User: The target is the ribosomal silencing factor RsfS from Actinomycetes: MTATTESIDLVRAAALAADQKKAENVVAFDVSESLAITDVFMVASAPNERQVSAVVDAVEEALIERFDRRPLRREGKGEGRWVLLDFGDAVIHVLHDEDREFYALERLWGDCPAIDVQLPAPGRPDAAGPADDDAARAV

The starting binder is this nanobody: QLQLVESGGGLVQAGGSMRLSCAASGTISNYDVGWHRQAPGKQRELVAKIFLERTKYDDSVKGRFTISRDNTKNTVYLQMNSLKVEDTAVYYCAAEDFLVSFTYYWGQGTQVTVSS

Where do they meet?

Model: The site spans a helical patch (target F102, Y103, L105, R107, L108 and W109), strands (F41, R73, E75, G76, K77, W82, L84, D86, V91 and H93) and loop residues L35 and T38. The nanobody's CDR1 and CDR2 face the helical patch, while CDR3 also reaches across the strands. Numbering is sequential along each chain, not an antibody scheme, and both chains have an F102. All structures and binding effects here are computed, not measured.

User: Binder V100, in CDR3, touches target F41 and V91 and makes a backbone hydrogen bond to R73. Assume V to Y at position 100 is introduced. Is binding predicted to drop?

Model: No, it's predicted to stay level. Tyrosine keeps those contacts and adds target L35, while binder L52 gains target L108. The larger ring seems to fit without benefit, so the starting design remains the incumbent, the best so far.

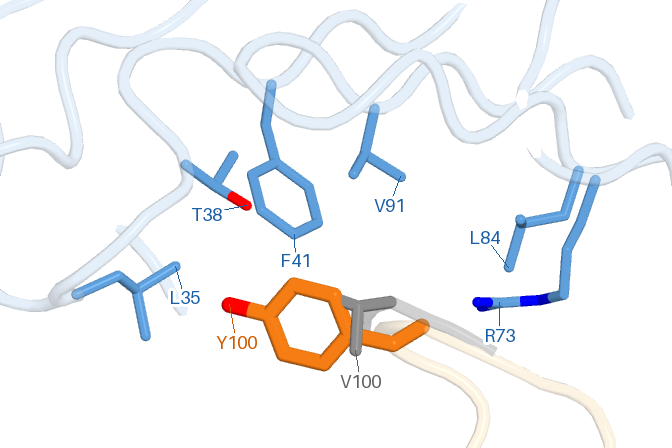
V to Y at position 100, with the old side chain gray, the new one orange, and target residues including L35, F41, R73 and V91 blue. These views use one predicted model apiece and draw its polar contacts as dashes; the text counts only contacts that most of the models share.

User: Binder S101 only grazes target R73, E75 and L84. I'm considering S to Y at position 101. Does that mutant bind better or worse than the incumbent?

Model: Worse; predicted binding drops. The mutant has no reliable modelled placement, so crowding by the ring is only a guess.

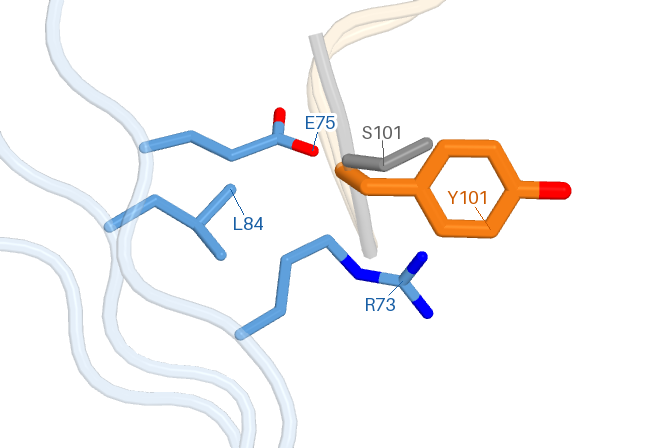
S to Y at position 101, beside target R73, E75 and L84.

User: Binder R54, in CDR2, rests on target F102, hydrogen-bonds to its backbone and lies near target R107. Does R to S at position 54 help or hurt?

Model: It helps predicted binding, and this mutant becomes the incumbent. Serine keeps both contacts with target F102 and hydrogen-bonds to R107, probably replacing repulsion between positive charges with a favorable polar contact. Binder L52 also settles against target R107 and L108, and binder F98 gains a backbone hydrogen bond to target H93, though binder E53 loses its salt bridge to R107.

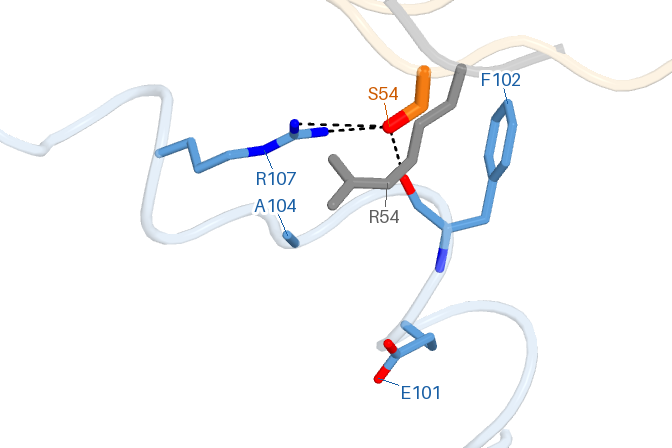
R to S at position 54, with target E101, F102, A104 and R107.

User: Binder F102 lies against target E75, G76, K77, W82 and L84, with a backbone hydrogen bond to E75. With F to I at position 102, is binding predicted to drop?

Model: Yes, it's predicted to drop. Isoleucine holds E75 through K77 but misses W82 and L84, suggesting it is too short to reach that hydrophobic surface. Binder L52 also loses target R107.

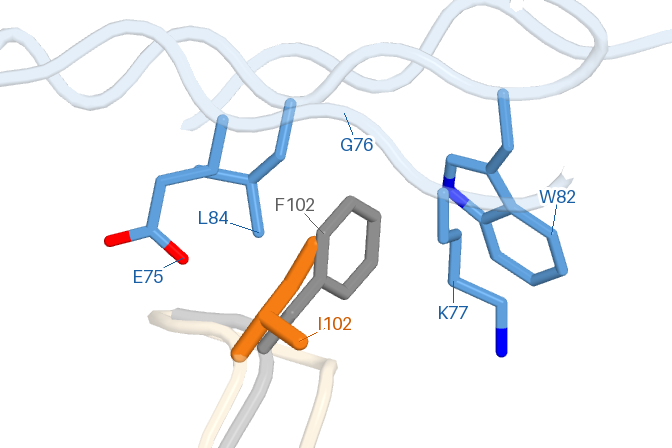
F to I at position 102, with target E75, G76, K77, W82 and L84.

User: Binder L99 touches target L108 and W109, and its backbone hydrogen-bonds to H93. I'm deciding whether to order L to I at position 99. Better or worse?

Model: Neither; predicted binding is about the same, and the incumbent stays. Isoleucine retains H93 and W109 but loses L108, apparently at little cost.

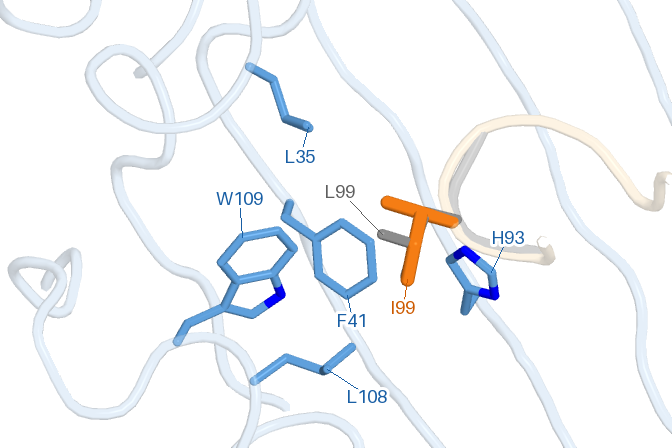
L to I at position 99, near target H93, L108 and W109.

User: Binder K56 leans on target F102, and binder S101 skims target R73, E75 and L84. Together, do K to N at position 56 and S to G at position 101 help or hurt?

Model: They hurt predicted binding. Both positions keep their contacts, but binder F98 loses its hydrogen bond to target H93, and binder V100 loses target V91. Glycine may loosen CDR3, though neither mutation can be singled out.

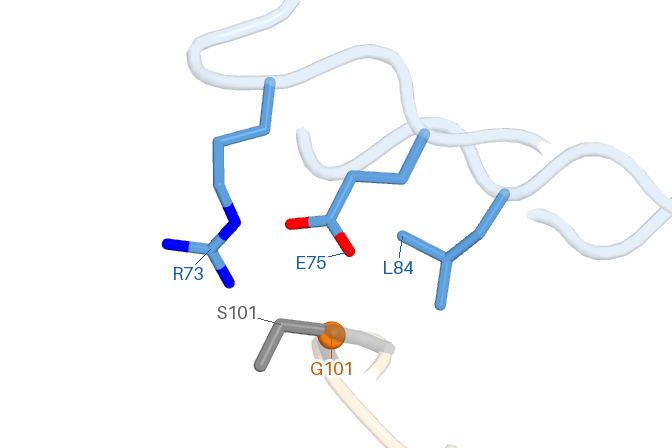
S to G at position 101, beside target R73, E75 and L84.

User: Binder V100 contacts target R73 and V91, while binder F102 covers target E75 through K77, W82 and L84. Assume V to I at position 100 and F to P at position 102. Is binding predicted to drop?

Model: Yes, it's predicted to drop sharply, and no dependable bound structure emerges. Proline lacks both an aromatic ring and a backbone NH, so it could disrupt packing and hydrogen bonding along the strand, but its effect isn't separated from the isoleucine's.

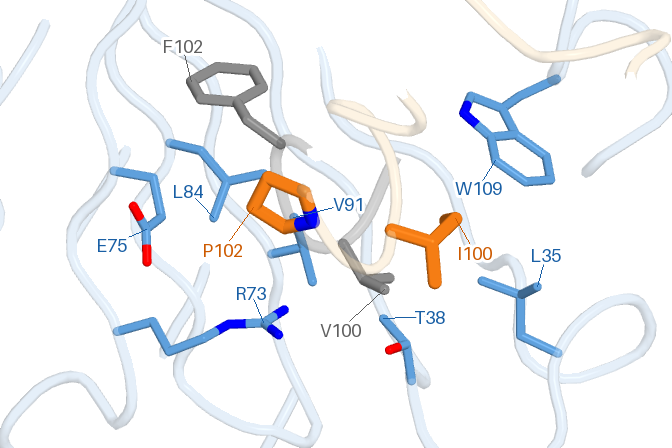
V to I at position 100 and F to P at position 102, near target R73, E75, L84 and V91.

User: Binder F98 touches target W82, Y103 and L105, binder L99 touches target L108 and W109, and both backbones hydrogen-bond to H93. Is a mutant with F to I at position 98 and L to I at position 99 better or worse?

Model: Far better; predicted binding improves greatly, and both mutations join the incumbent. I99 keeps the leucine's contacts. I98 retains W82 and Y103 but loses L105 and H93, and binder F51 loses target F102. Since the mutation at 99 is neutral alone, the one at 98 probably matters, by itself or in combination. A smaller, branched side chain may fit more comfortably, but the contacts don't explain the gain.

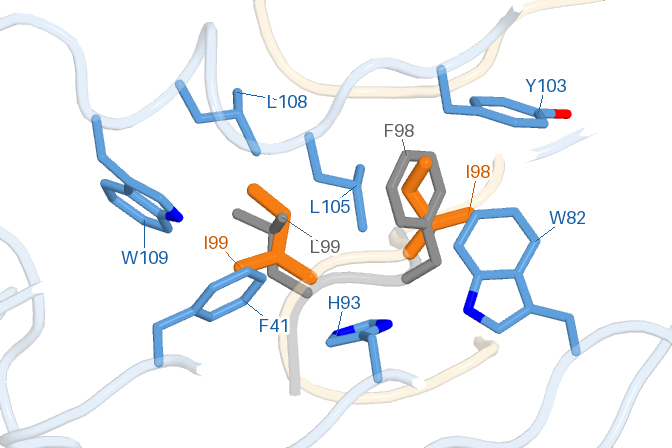
F to I at position 98 and L to I at position 99, among target W82, H93, Y103, L108 and W109.

User: Binder F102 still spans target E75 through K77, W82 and L84. Does F to D at position 102 help or hurt?

Model: It hurts badly in the prediction. Aspartate forms a salt bridge with K77, but gives up the ring's packing and the backbone hydrogen bond, and puts negative charge beside E75. CDR2 also loses contacts with target R107 and L108. The salt bridge apparently cannot repay those costs.

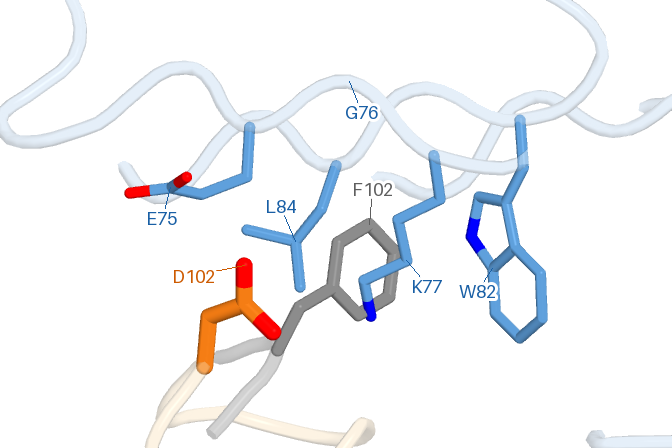
F to D at position 102, with target E75, G76, K77, W82 and L84.

User: Binder D97 has no lasting contact with the target. Assume D to Y at position 97. Is binding predicted to drop?

Model: No, it's predicted to rise, making this mutant the incumbent. Tyrosine has no consistent target contact either, although binder F51 regains target F102. The effect may be indirect, through the shape of CDR3 or the removal of a charge.

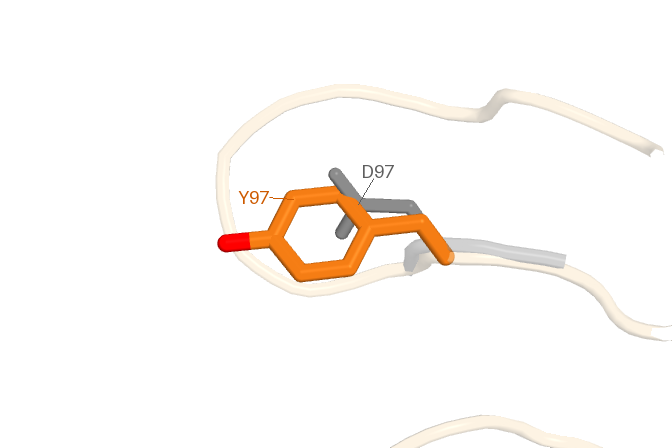
D to Y at position 97, with no target residue near enough to draw.

User: I'm weighing F to N at position 102, replacing the ring that meets target E75 through K77, W82 and L84. Better or worse than the incumbent?

Model: Far worse; predicted binding falls steeply. Asparagine touches E75 and hydrogen-bonds to K77, but loses the other packing and the backbone bond. Binder I99 gains target F41, while binder F51 and L52 lose target F102 and R107, respectively. A small polar group seems a poor substitute for the ring.

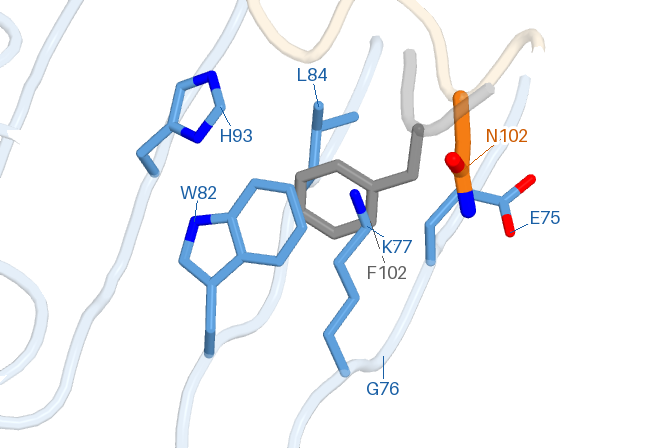
F to N at position 102, near target E75, K77, W82 and L84.

User: Binder S54 touches target F102 and hydrogen-bonds to its backbone and to R107. Does S to G at position 54 help or hurt?

Model: It hurts predicted binding severely. The mutant can't be placed with confidence, so its contacts are unknown. Losing the hydroxyl and making CDR2 more flexible are both plausible causes.

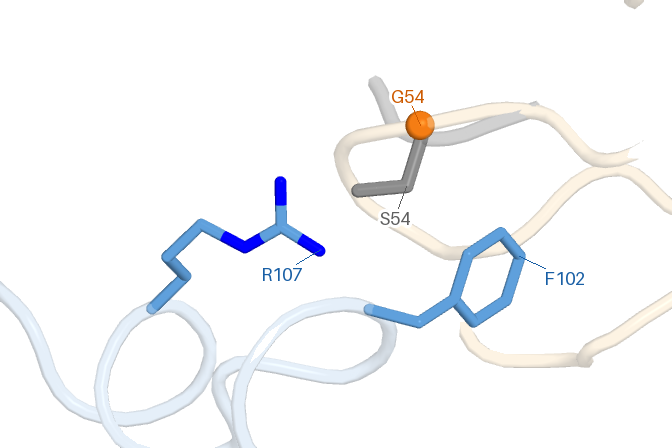
S to G at position 54, overlaid on the incumbent's pose, with target F102 and R107.

User: Binder L52 sits against target R107 and L108. Suppose L to E at position 52 is introduced. Is binding predicted to drop?

Model: Yes, it's predicted to drop. Glutamate keeps L108 but loses R107, despite their opposite charges. Binder S54 loses its hydrogen bond to R107, and binder I99 loses L108. Nonpolar packing appears more useful here than a potential charge pair.

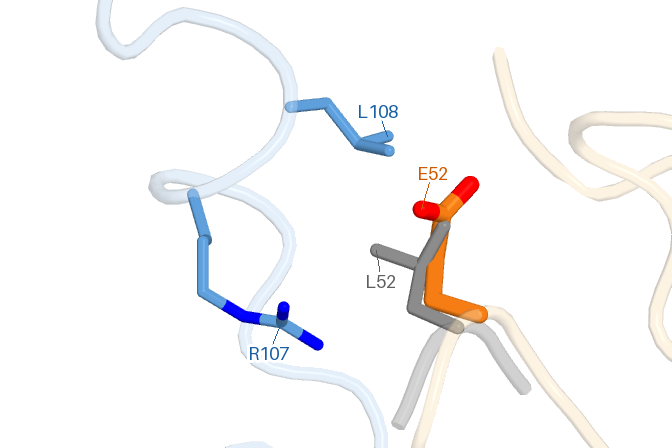
L to E at position 52, beside target R107 and L108.

User: Binder S54 bonds to target F102 and R107, and binder F102 lies across target E75 through K77, W82 and L84. Is combining S to N at position 54 with F to I at position 102 better or worse?

Model: Far worse; predicted binding drops heavily, and the bound arrangement is uncertain. Isoleucine at 102 is unfavorable alone in an earlier incumbent, so it probably contributes, but the asparagine's share is unknown.

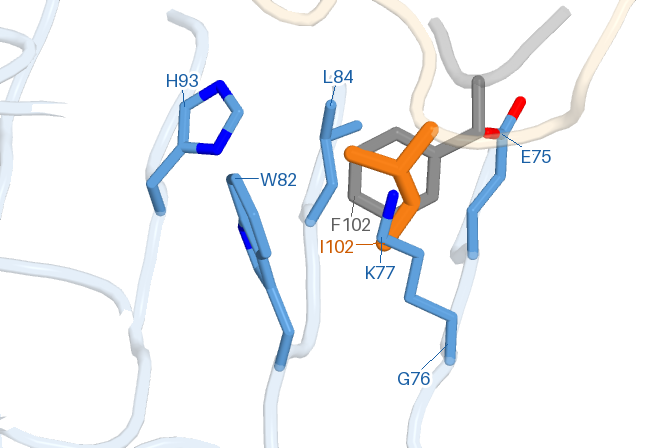
F to I at position 102 in the double mutant, near target E75, K77, W82 and L84.

User: Does F to Y at position 102 help or hurt? The existing ring contacts target E75 through K77, W82 and L84.

Model: It hurts predicted binding greatly. Tyrosine preserves most local contacts but hydrogen-bonds to W82 instead of packing against it. Binder F51 loses target F102, and binder L52 and S54 lose target R107. Accommodating the hydroxyl may shift the nanobody enough to disturb CDR2.

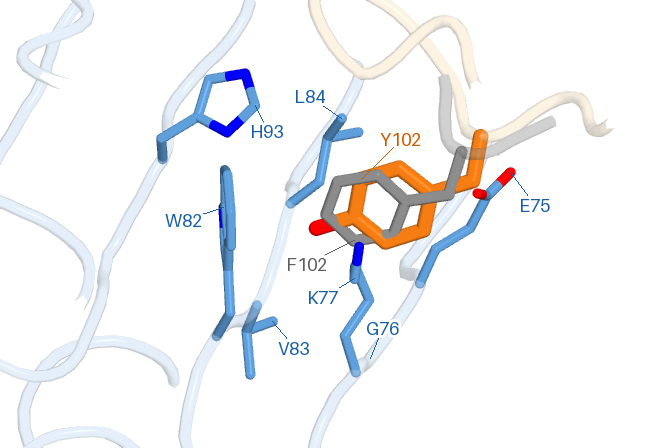
F to Y at position 102, near target E75, K77, W82 and L84.

User: Assume F to V at position 102, replacing the same ring against target E75 through K77, W82 and L84. Is binding predicted to drop?

Model: Yes, a large drop is predicted. Valine keeps only the packing and backbone bond with E75, and binder L52 loses target R107. Though hydrophobic, valine is probably too small to span this surface.

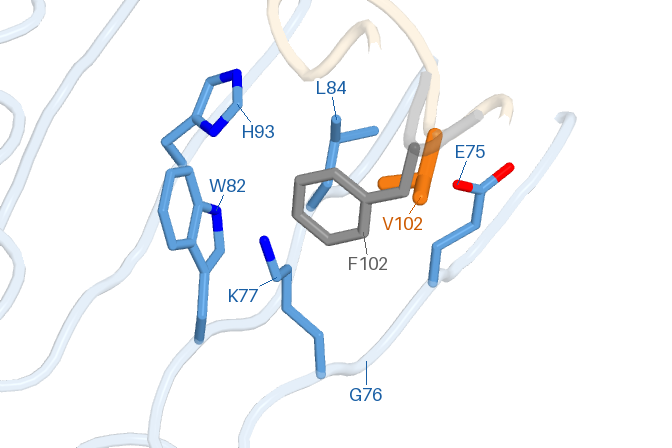
F to V at position 102, near target E75, K77, W82 and L84.

User: Which design comes out best overall?

Model: The one carrying R to S at position 54, D to Y at position 97, F to I at position 98 and L to I at position 99: QLQLVESGGGLVQAGGSMRLSCAASGTISNYDVGWHRQAPGKQRELVAKIFLESTKYDDSVKGRFTISRDNTKNTVYLQMNSLKVEDTAVYYCAAEYIIVSFTYYWGQGTQVTVSS

It is predicted to bind far better than the start, and its interface is modelled with confidence.

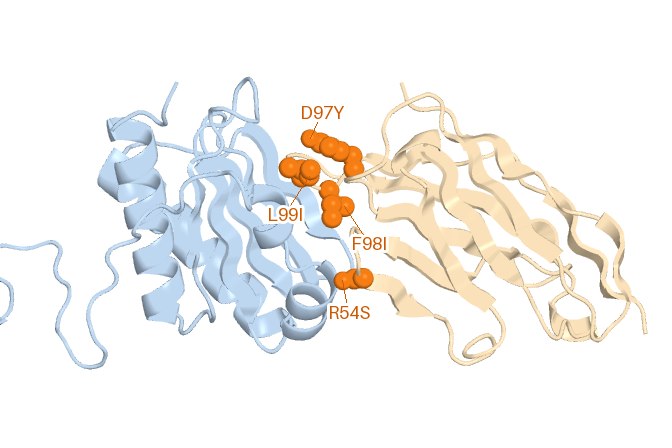
The whole final complex, with the target pale blue, the binder pale orange and side chains that differ from the start as orange spheres.

User: What does this target want from a binder?

Model: Along the strands, the predictions favor phenylalanine at binder position 102, reaching target W82 and L84 while its backbone bonds to E75. Nearby, they favor isoleucines at 98 and 99, against target W82, Y103, L108 and W109, and tyrosine over aspartate at 97, probably for indirect reasons. Position 100 accepts valine or tyrosine.

At the helical patch, they favor leucine at binder position 52 and a small hydrogen-bonding serine at 54, both beside target R107. In the final model, binder D32, K49, F51 and K56 surround target F102 and Y103, while binder E53 and E96 form salt bridges with target R107 and K77, respectively, though no mutant isolates their contributions.

The predictions argue against smaller, polar or charged replacements at binder position 102, and even against tyrosine there. They also disfavor arginine or glycine at 54, glutamate at 52 and tyrosine at 101.